Designing a minibinder against a Streptomyces LGFP repeat-containing protein

The target is an LGFP repeat-containing protein from Streptomyces, or possibly one domain of it.

Target sequence: MFQHGIVIWHPDAAFAVYGDILDKFWATDAERRWGFPTMDEADAGPAPNGTRGRYQFFEQGLFMWSPQTGTHVVHGAIYQAFNAGGHEGVFGYPVGDEADEPGGKVQKFQNASIHWNPDRGTWTTTN

Starting binder sequence: MIRVRMLNADGTELLAVEAPDNAKVDVEPGLTPDDIKVDVIIPIGEGWLPVRAYLPKDAIIVIQ

Modelled complex:
Amino acid sequence: MFQHGIVIWHPDAAFAVYGDILDKFWATDAERRWGFPTMDEADAGPAPNGTRGRYQFFEQGLFMWSPQTGTHVVHGAIYQAFNAGGHEGVFGYPVGDEADEPGGKVQKFQNASIHWNPDRGTWTTTN
Amino acid sequence: MIRVRMLNADGTELLAVEAPDNAKVDVEPGLTPDDIKVDVIIPIGEGWLPVRAYLPKDAIIVIQ
């Protein structure tokens, strides 16, 4: 016996969450942390190395999955830089969650890392 | 088939879910003190699918 997924309704819309994205959602405090899904899962674009995967926006984060990387969430200031800088087509898929580094945060992607601190904002380094 | 209707306190309908007779309806506290979480748990094959709604705490749930 297993859960096929979940459909979450909040006024005016319902969206399904399933598969590896659902597993990550549950593991990271679900709607309490990320709010409600704002779309069904959809095909994302190719990374520079050809990786393909899926994505789903939630109110407070972007869940991205590929067979090569698993599911990781891009959120906050690092998401803003990811979005402005060209998404997975430029950076590739996230290979890990946002992590601490001296003075700030970093998230690694297949093709680059995006860094943040309160004084500088975001910047990118190549992998 | 059952029909699970979720209504405002004034009787206007927020949502209705059609489900098999063996679906389970769970009501629990929501994300805030002012809402409730309603799961309509639909059996499918060897598994299940919840349809989850967050409603005002004074919502009315009718199963028909």

All structures and effects on binding here are computed rather than measured, and they may be mistaken.

The binder's G30 sits in a loop and just grazes the target's R32. What happens when G30D puts an acidic side chain there? The substitution is predicted to be very harmful, and the binder no longer has a reliable placement on the target. An acid near an arginine sounds attractive, but glycine allows backbone shapes that other residues resist, and this loop may need one. The starting sequence remains the working design.

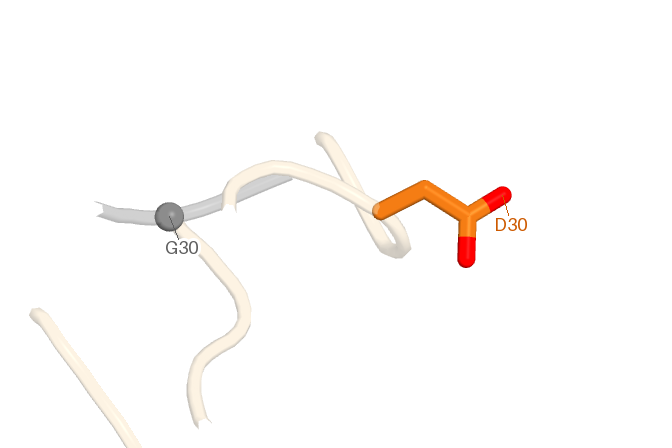
G30D is overlaid on the earlier design's pose, with the old side chain gray and the new one orange; target residues, blue in close-ups, are too distant to appear here. Dashes in these pictures mark polar contacts in a single prediction; the text counts only contacts that most of the models share.

The binder's L31, in the same loop, rests against the target's E31, R32 and F36, while its L49, in strand 5, lies on the target's G5, I6 and V7. How do L31F and L49F fare together? The pair is predicted to be severely harmful, leaving no trustworthy model of the complex. Rigid rings may fit poorly where leucines sat, though either change could be responsible.

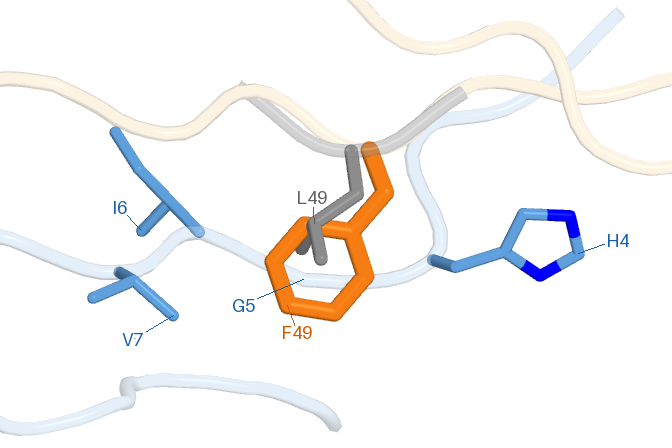
L49F is shown with the target's H4, G5, I6 and V7.

Suppose only the loop leucine changes. What does L31Y do at the patch formed by the target's E31, R32 and F36? It is predicted to be very harmful, and the new contacts cannot be read with confidence. Since this substitution comes alone, we can infer that the site suits leucine's compact, nonpolar shape better than a long ring ending in a hydroxyl.

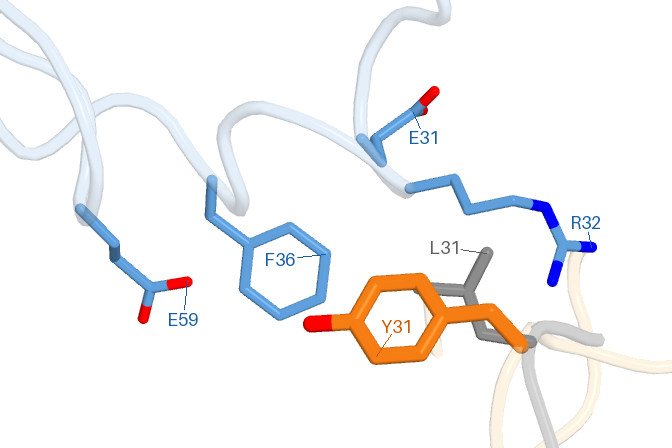
L31Y is shown near the target's E31, R32, F36 and E59.

In strand 5, the binder's R52 touches the target's I6, makes backbone hydrogen bonds with V7 and W9, and forms a salt bridge with E31. What would you expect of R52Y? The prediction is that it is strongly harmful, with the binder's position left unresolved. Tyrosine can make the same backbone bonds in principle, but it has no positive charge, so the loss of the salt bridge is a likely cause.

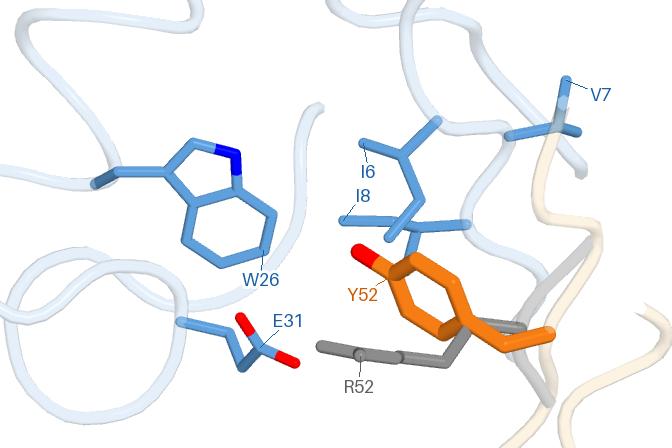
R52Y is overlaid on the earlier design's pose, beside the target's I6, V7, I8, W26 and E31.

Its neighbor in the binder, V51, leans on the target's V7. Does trimming it with V51A matter? This small substitution is predicted to be very harmful, and no dependable complex emerges. Alanine offers less nonpolar surface and has less preference for a strand than valine, so both the contact and the strand's shape may suffer.

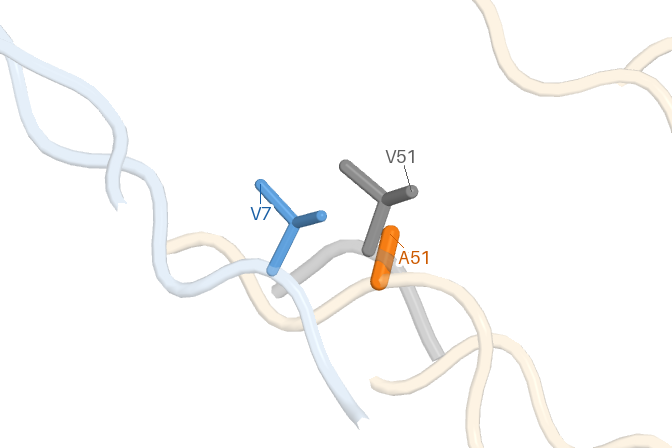
V51A is shown with the target's V7.

The binder's L15, in strand 2, touches the target's W9. Its W48, in strand 5, covers the target's M1, F2 and Q3 and pairs through its backbone with F2 and H4. What follows from L15S with W48N? Together they are predicted to be highly harmful, and the docking becomes uncertain. Small polar side chains probably give up useful buried surface, but we cannot divide the cost between them.

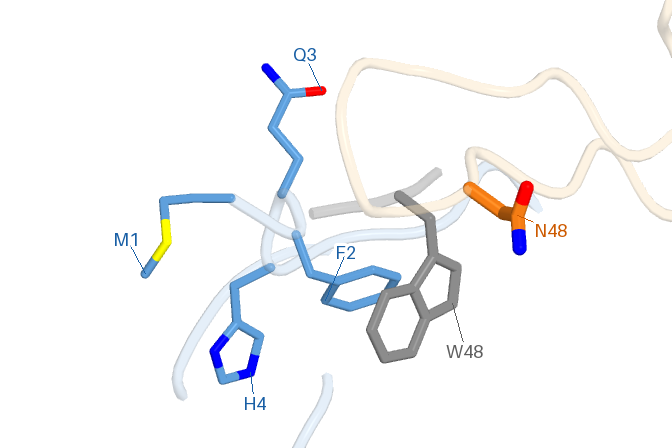
W48N is shown with the target's M1, F2, Q3 and H4.

Further along strand 5, the binder's Y54 lies against the target's E31 and F36 and hydrogen bonds to E31. What if Y54M comes with V51I, which enlarges the side chain touching the target's V7? The combination is predicted to be very harmful, without a settled arrangement to inspect. Methionine lacks tyrosine's ring and hydroxyl, and isoleucine might crowd its surroundings; either could account for the result.

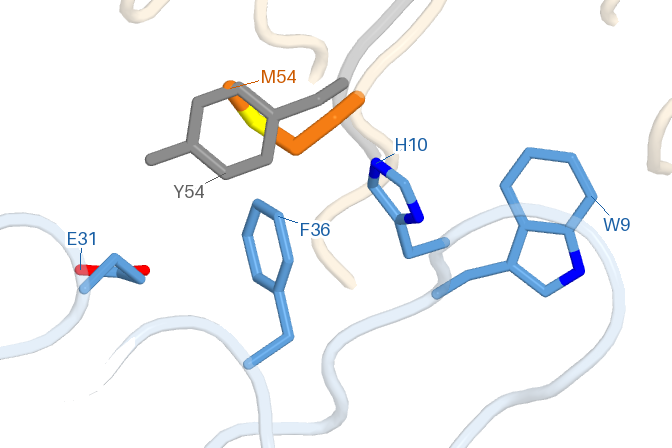
Y54M is shown with the target's W9, H10, E31 and F36.

Now take Y54L alone. How does leucine serve in place of the tyrosine that meets the target's E31 and F36? It too is predicted to be severely harmful, and the binder cannot be placed reliably. Nonpolar character alone seems insufficient here, which suggests that the flat ring, the hydrogen bond to E31, or both are important.

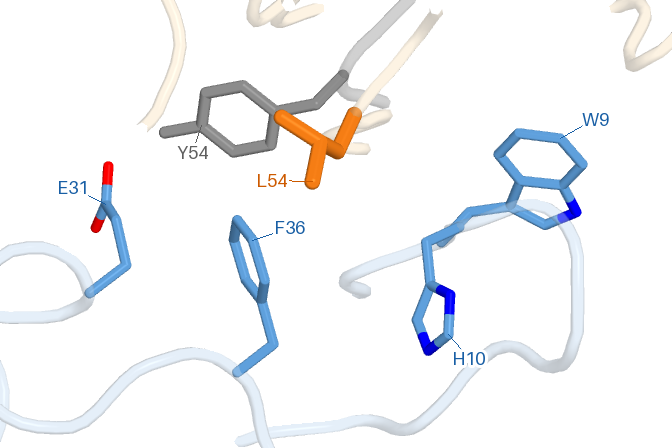
Y54L is shown with the target's W9, H10, E31 and F36.

What about V51I with R52W, changing both the valine on the target's V7 and the arginine that touches its I6 and pairs with its E31? This trial is predicted to be very harmful and gives no clear binding geometry. Tryptophan, like tyrosine earlier, cannot form the salt bridge. That is a plausible reason, although the part played by V51I is unknown.

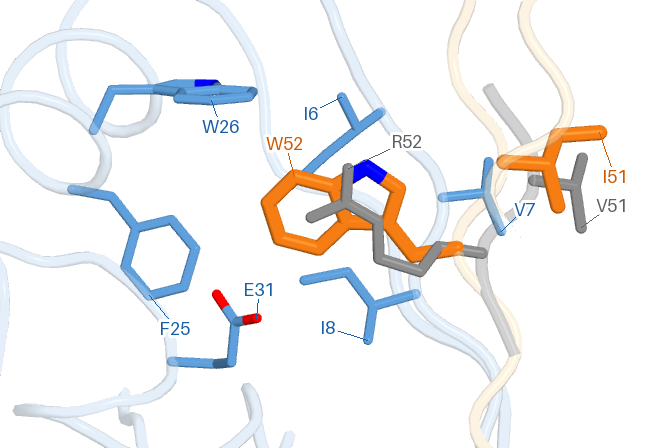
R52W and V51I are shown with the target's I6, V7, I8, F25, W26 and E31.

Return to the binder's L49, lying across the target's G5, I6 and V7. What does a charge do there, as in L49E? It is predicted to be harmful. The glutamate only brushes I6, and the binder shifts. Its I44 loses a backbone hydrogen bond to the target's H4, while its W48 loses contact with M1 and the backbone bond with F2. A carboxylate probably prefers water to this nonpolar stretch, loosening the neighboring contacts too.

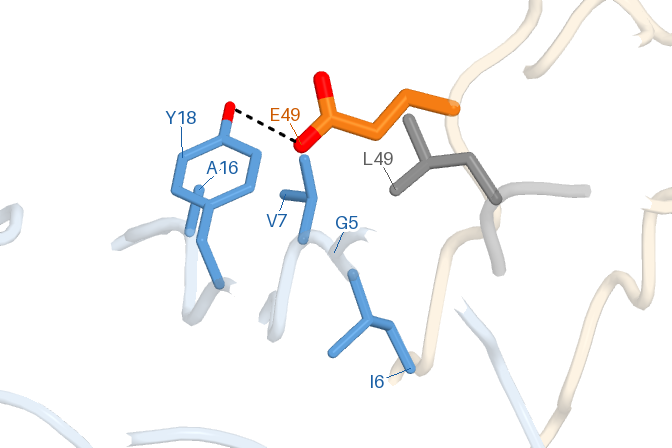
L49E is shown with the target's G5, I6, V7, A16 and Y18.

L15V and L31I both keep nonpolar side chains, the first where the binder meets the target's W9 and the second where it meets E31, R32 and F36. How are such conservative changes received? They are predicted to be harmful, and the resulting pose is doubtful. Valine and isoleucine branch closer to the backbone than leucine does, so exact shape may matter at one or both sites.

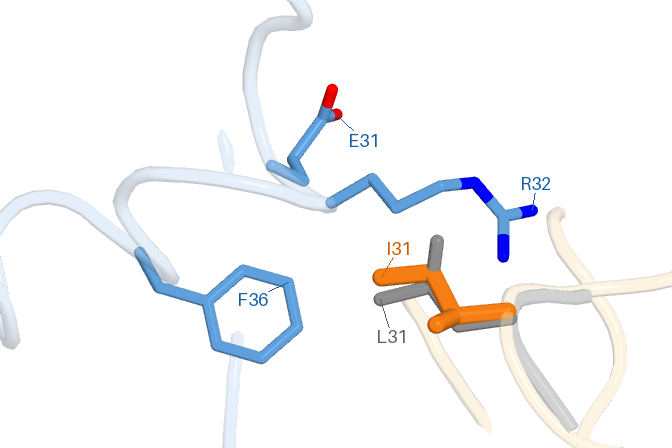
L31I is shown with the target's E31, R32 and F36.

W48F puts a smaller ring where the binder covers the target's M1, F2 and Q3, and R52L replaces the arginine that meets I6 and E31. What is their joint effect? A strongly harmful one is predicted, with no credible placement of the binder. This fits the idea that position 52 needs its positive charge, though shrinking the ring at 48 could also contribute.

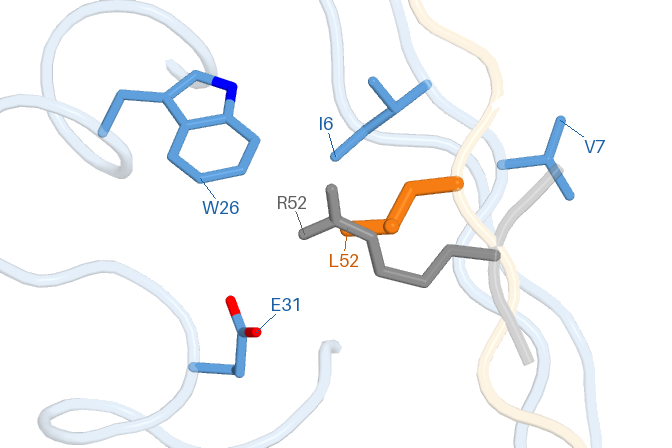
R52L is shown with the target's I6, V7, W26 and E31.

The binder's P50, in strand 5, touches the target's Q3 and I6 and makes a backbone hydrogen bond with V7. Its I41, in strand 4, has no lasting contact with the target. What do I41T and P50I do together? They are predicted to be helpful, and both enter the working design.

The new I50 keeps the contact with I6 and the bond with V7, and adds a backbone hydrogen bond with the target's G5. Nearby, the binder's W48 gains backbone bonds with Q3 and G5 and rests on H4, leaving M1, while its I44 lets go of H4. Proline has no backbone NH to donate, so replacing it plausibly lets the binder and target strands pair more fully. Still, the trial does not separate P50I from I41T.

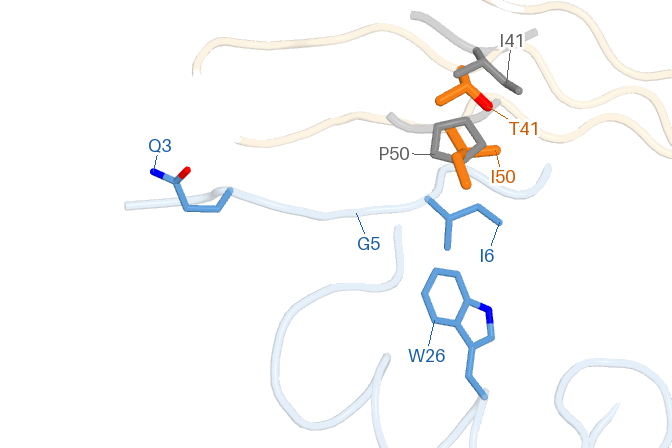
P50I and I41T are shown with the target's Q3, G5, I6 and W26.

In strand 2, the binder's L14 sits against the target's W9. What comes of offering that tryptophan an aromatic partner through L14F? The change is predicted to be very harmful. The phenylalanine lies on the target's P11 instead, and the binder's A53 and L55 also lose W9, although its L49 gains contact with G5. The larger ring seems to disrupt the cluster of side chains around W9.

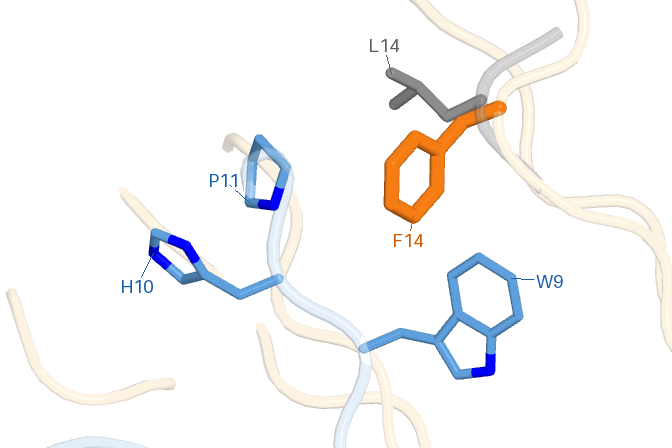
L14F is shown with the target's W9, H10 and P11.

The binder's K37, in strand 4, makes no consistent contact with the target. Does K37M make a difference? It is predicted to be helpful, and the working design now carries it along with I41T and P50I. The methionine has no steady partner on the target either. Elsewhere, the binder's L49 gains contact with the target's G5, and its L31 loses a backbone hydrogen bond to R32. These contacts do not explain the gain.

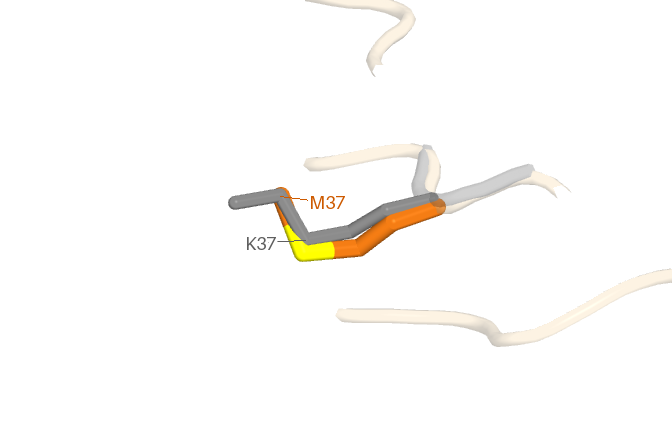
K37M is shown, with no target residue near enough to draw.

Back in the loop, the binder's L31 still meets the target's E31, R32 and F36. Given those charged neighbors, how does the polar substitution L31Q fare? It is predicted to be harmful. Glutamine hydrogen bonds to the backbone of E31 and still touches E31 and F36, but no longer rests on R32. The new bond probably fails to repay the lost packing and the cost of taking an amide out of water.

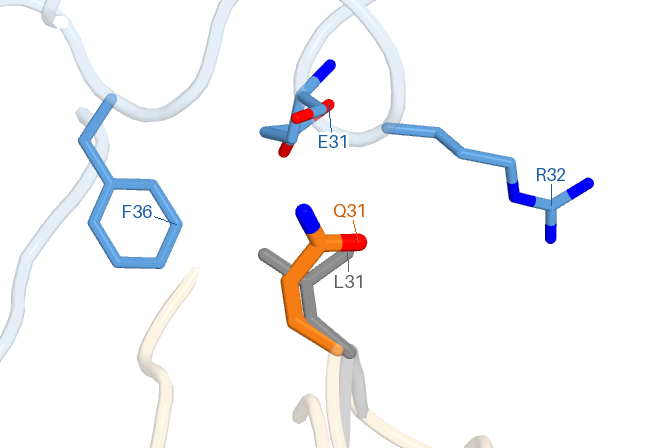
L31Q is shown with the target's E31, R32 and F36.

In the working design, W48 now lies on the target's H4, G5 and W26, with a backbone bond to G5, and A53 in the same strand touches the target's W9. What happens with W48E and A53L? The two are predicted to be highly harmful. Glutamate makes backbone bonds with Q3 and G5 and touches H4, but gives up W26. Leucine stays on W9, while the binder's L14 loses it. Lost aromatic packing, crowding around W9, or both may be to blame.

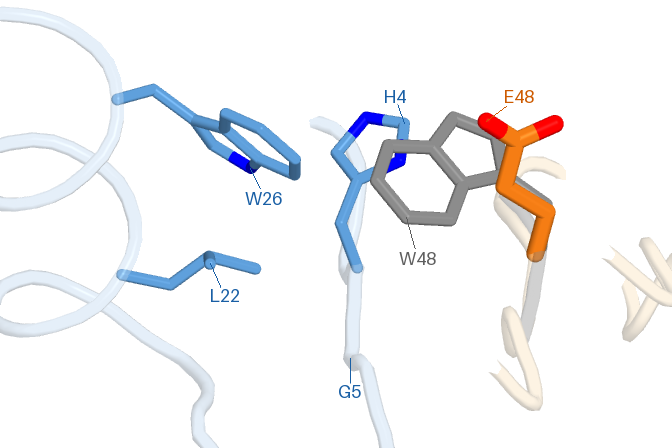
W48E is shown with the target's H4, G5, L22 and W26.

The binder's G47, in strand 5, only skims the target's F2 and Q3. What if G47R is paired with A53E, which changes the alanine against the target's W9? This pairing is predicted to be very harmful, and the complex is too uncertain to read. A charge beside W9 may be unwelcome, or position 47 may need glycine's flexibility; the trial cannot tell us which.

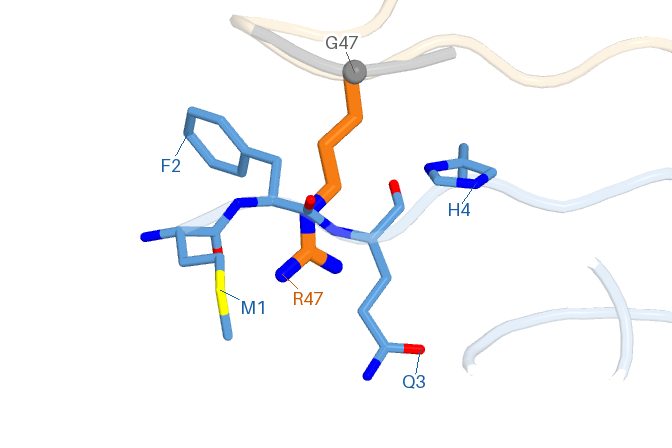
G47R is overlaid on the earlier design's pose, beside the target's M1, F2, Q3 and H4.

Consider again the binder's G30, lightly touching the target's R32. What does the uncharged substitution G30N do? It is predicted to be severely harmful. Asparagine finds no stable contact with the target, and the binder's adjacent L31 comes away from E31 and F36. Since aspartate also fares badly, charge alone is an unlikely explanation. More probably, glycine permits the loop shape that positions L31.

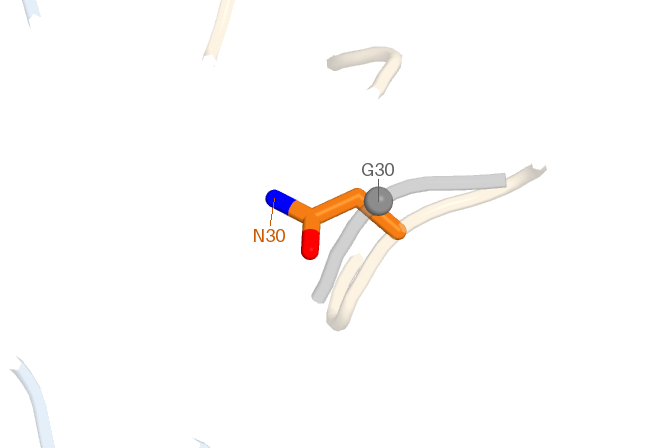
G30N is shown, with no target residue near enough to draw.

The best design overall carries K37M, I41T and P50I. Together these substitutions are predicted to be very helpful relative to the start, and the interface is modelled with confidence.

Final binder sequence: MIRVRMLNADGTELLAVEAPDNAKVDVEPGLTPDDIMVDVTIPIGEGWLIVRAYLPKDAIIVIQ

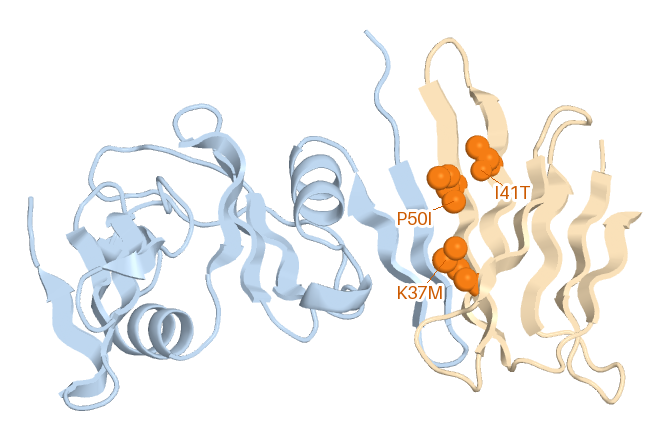
The whole final complex is shown with the target pale blue, the binder pale orange, and the side chains changed by K37M, I41T and P50I as orange spheres.

So what does this target want from a binder? The predictions favor a strand, here running through binder positions 48 to 54, that pairs its backbone with the target's G5, V7 and W9. Along it they favor tryptophan at 48 against the target's H4 and W26, leucine at 49, and isoleucine at 50, which supplies a backbone NH and touches the target's I6 and W26. They also favor valine at 51 over alanine, although its contact with V7 does not persist in the final model. Arginine at 52 and tyrosine at 54 both engage the target's E31, by a salt bridge and a hydrogen bond respectively.

Around that strand, the predictions favor nonpolar side chains of modest size, with the binder's L14, L15, A53 and L55 gathered on the target's W9. They also favor glycine at binder position 30, followed by a leucine resting on the target's E31, R32 and F36. Away from the interface, methionine at 37 is favored for unclear reasons, while threonine at 41 and isoleucine at 50 are supported only as a pair. The changes to avoid in the binder, on these predictions, are aromatic rings at 14 or 31, polar replacements for the leucines at 31 or 49, and giving up the glycine at 30, the positive charge at 52 or the tyrosine at 54.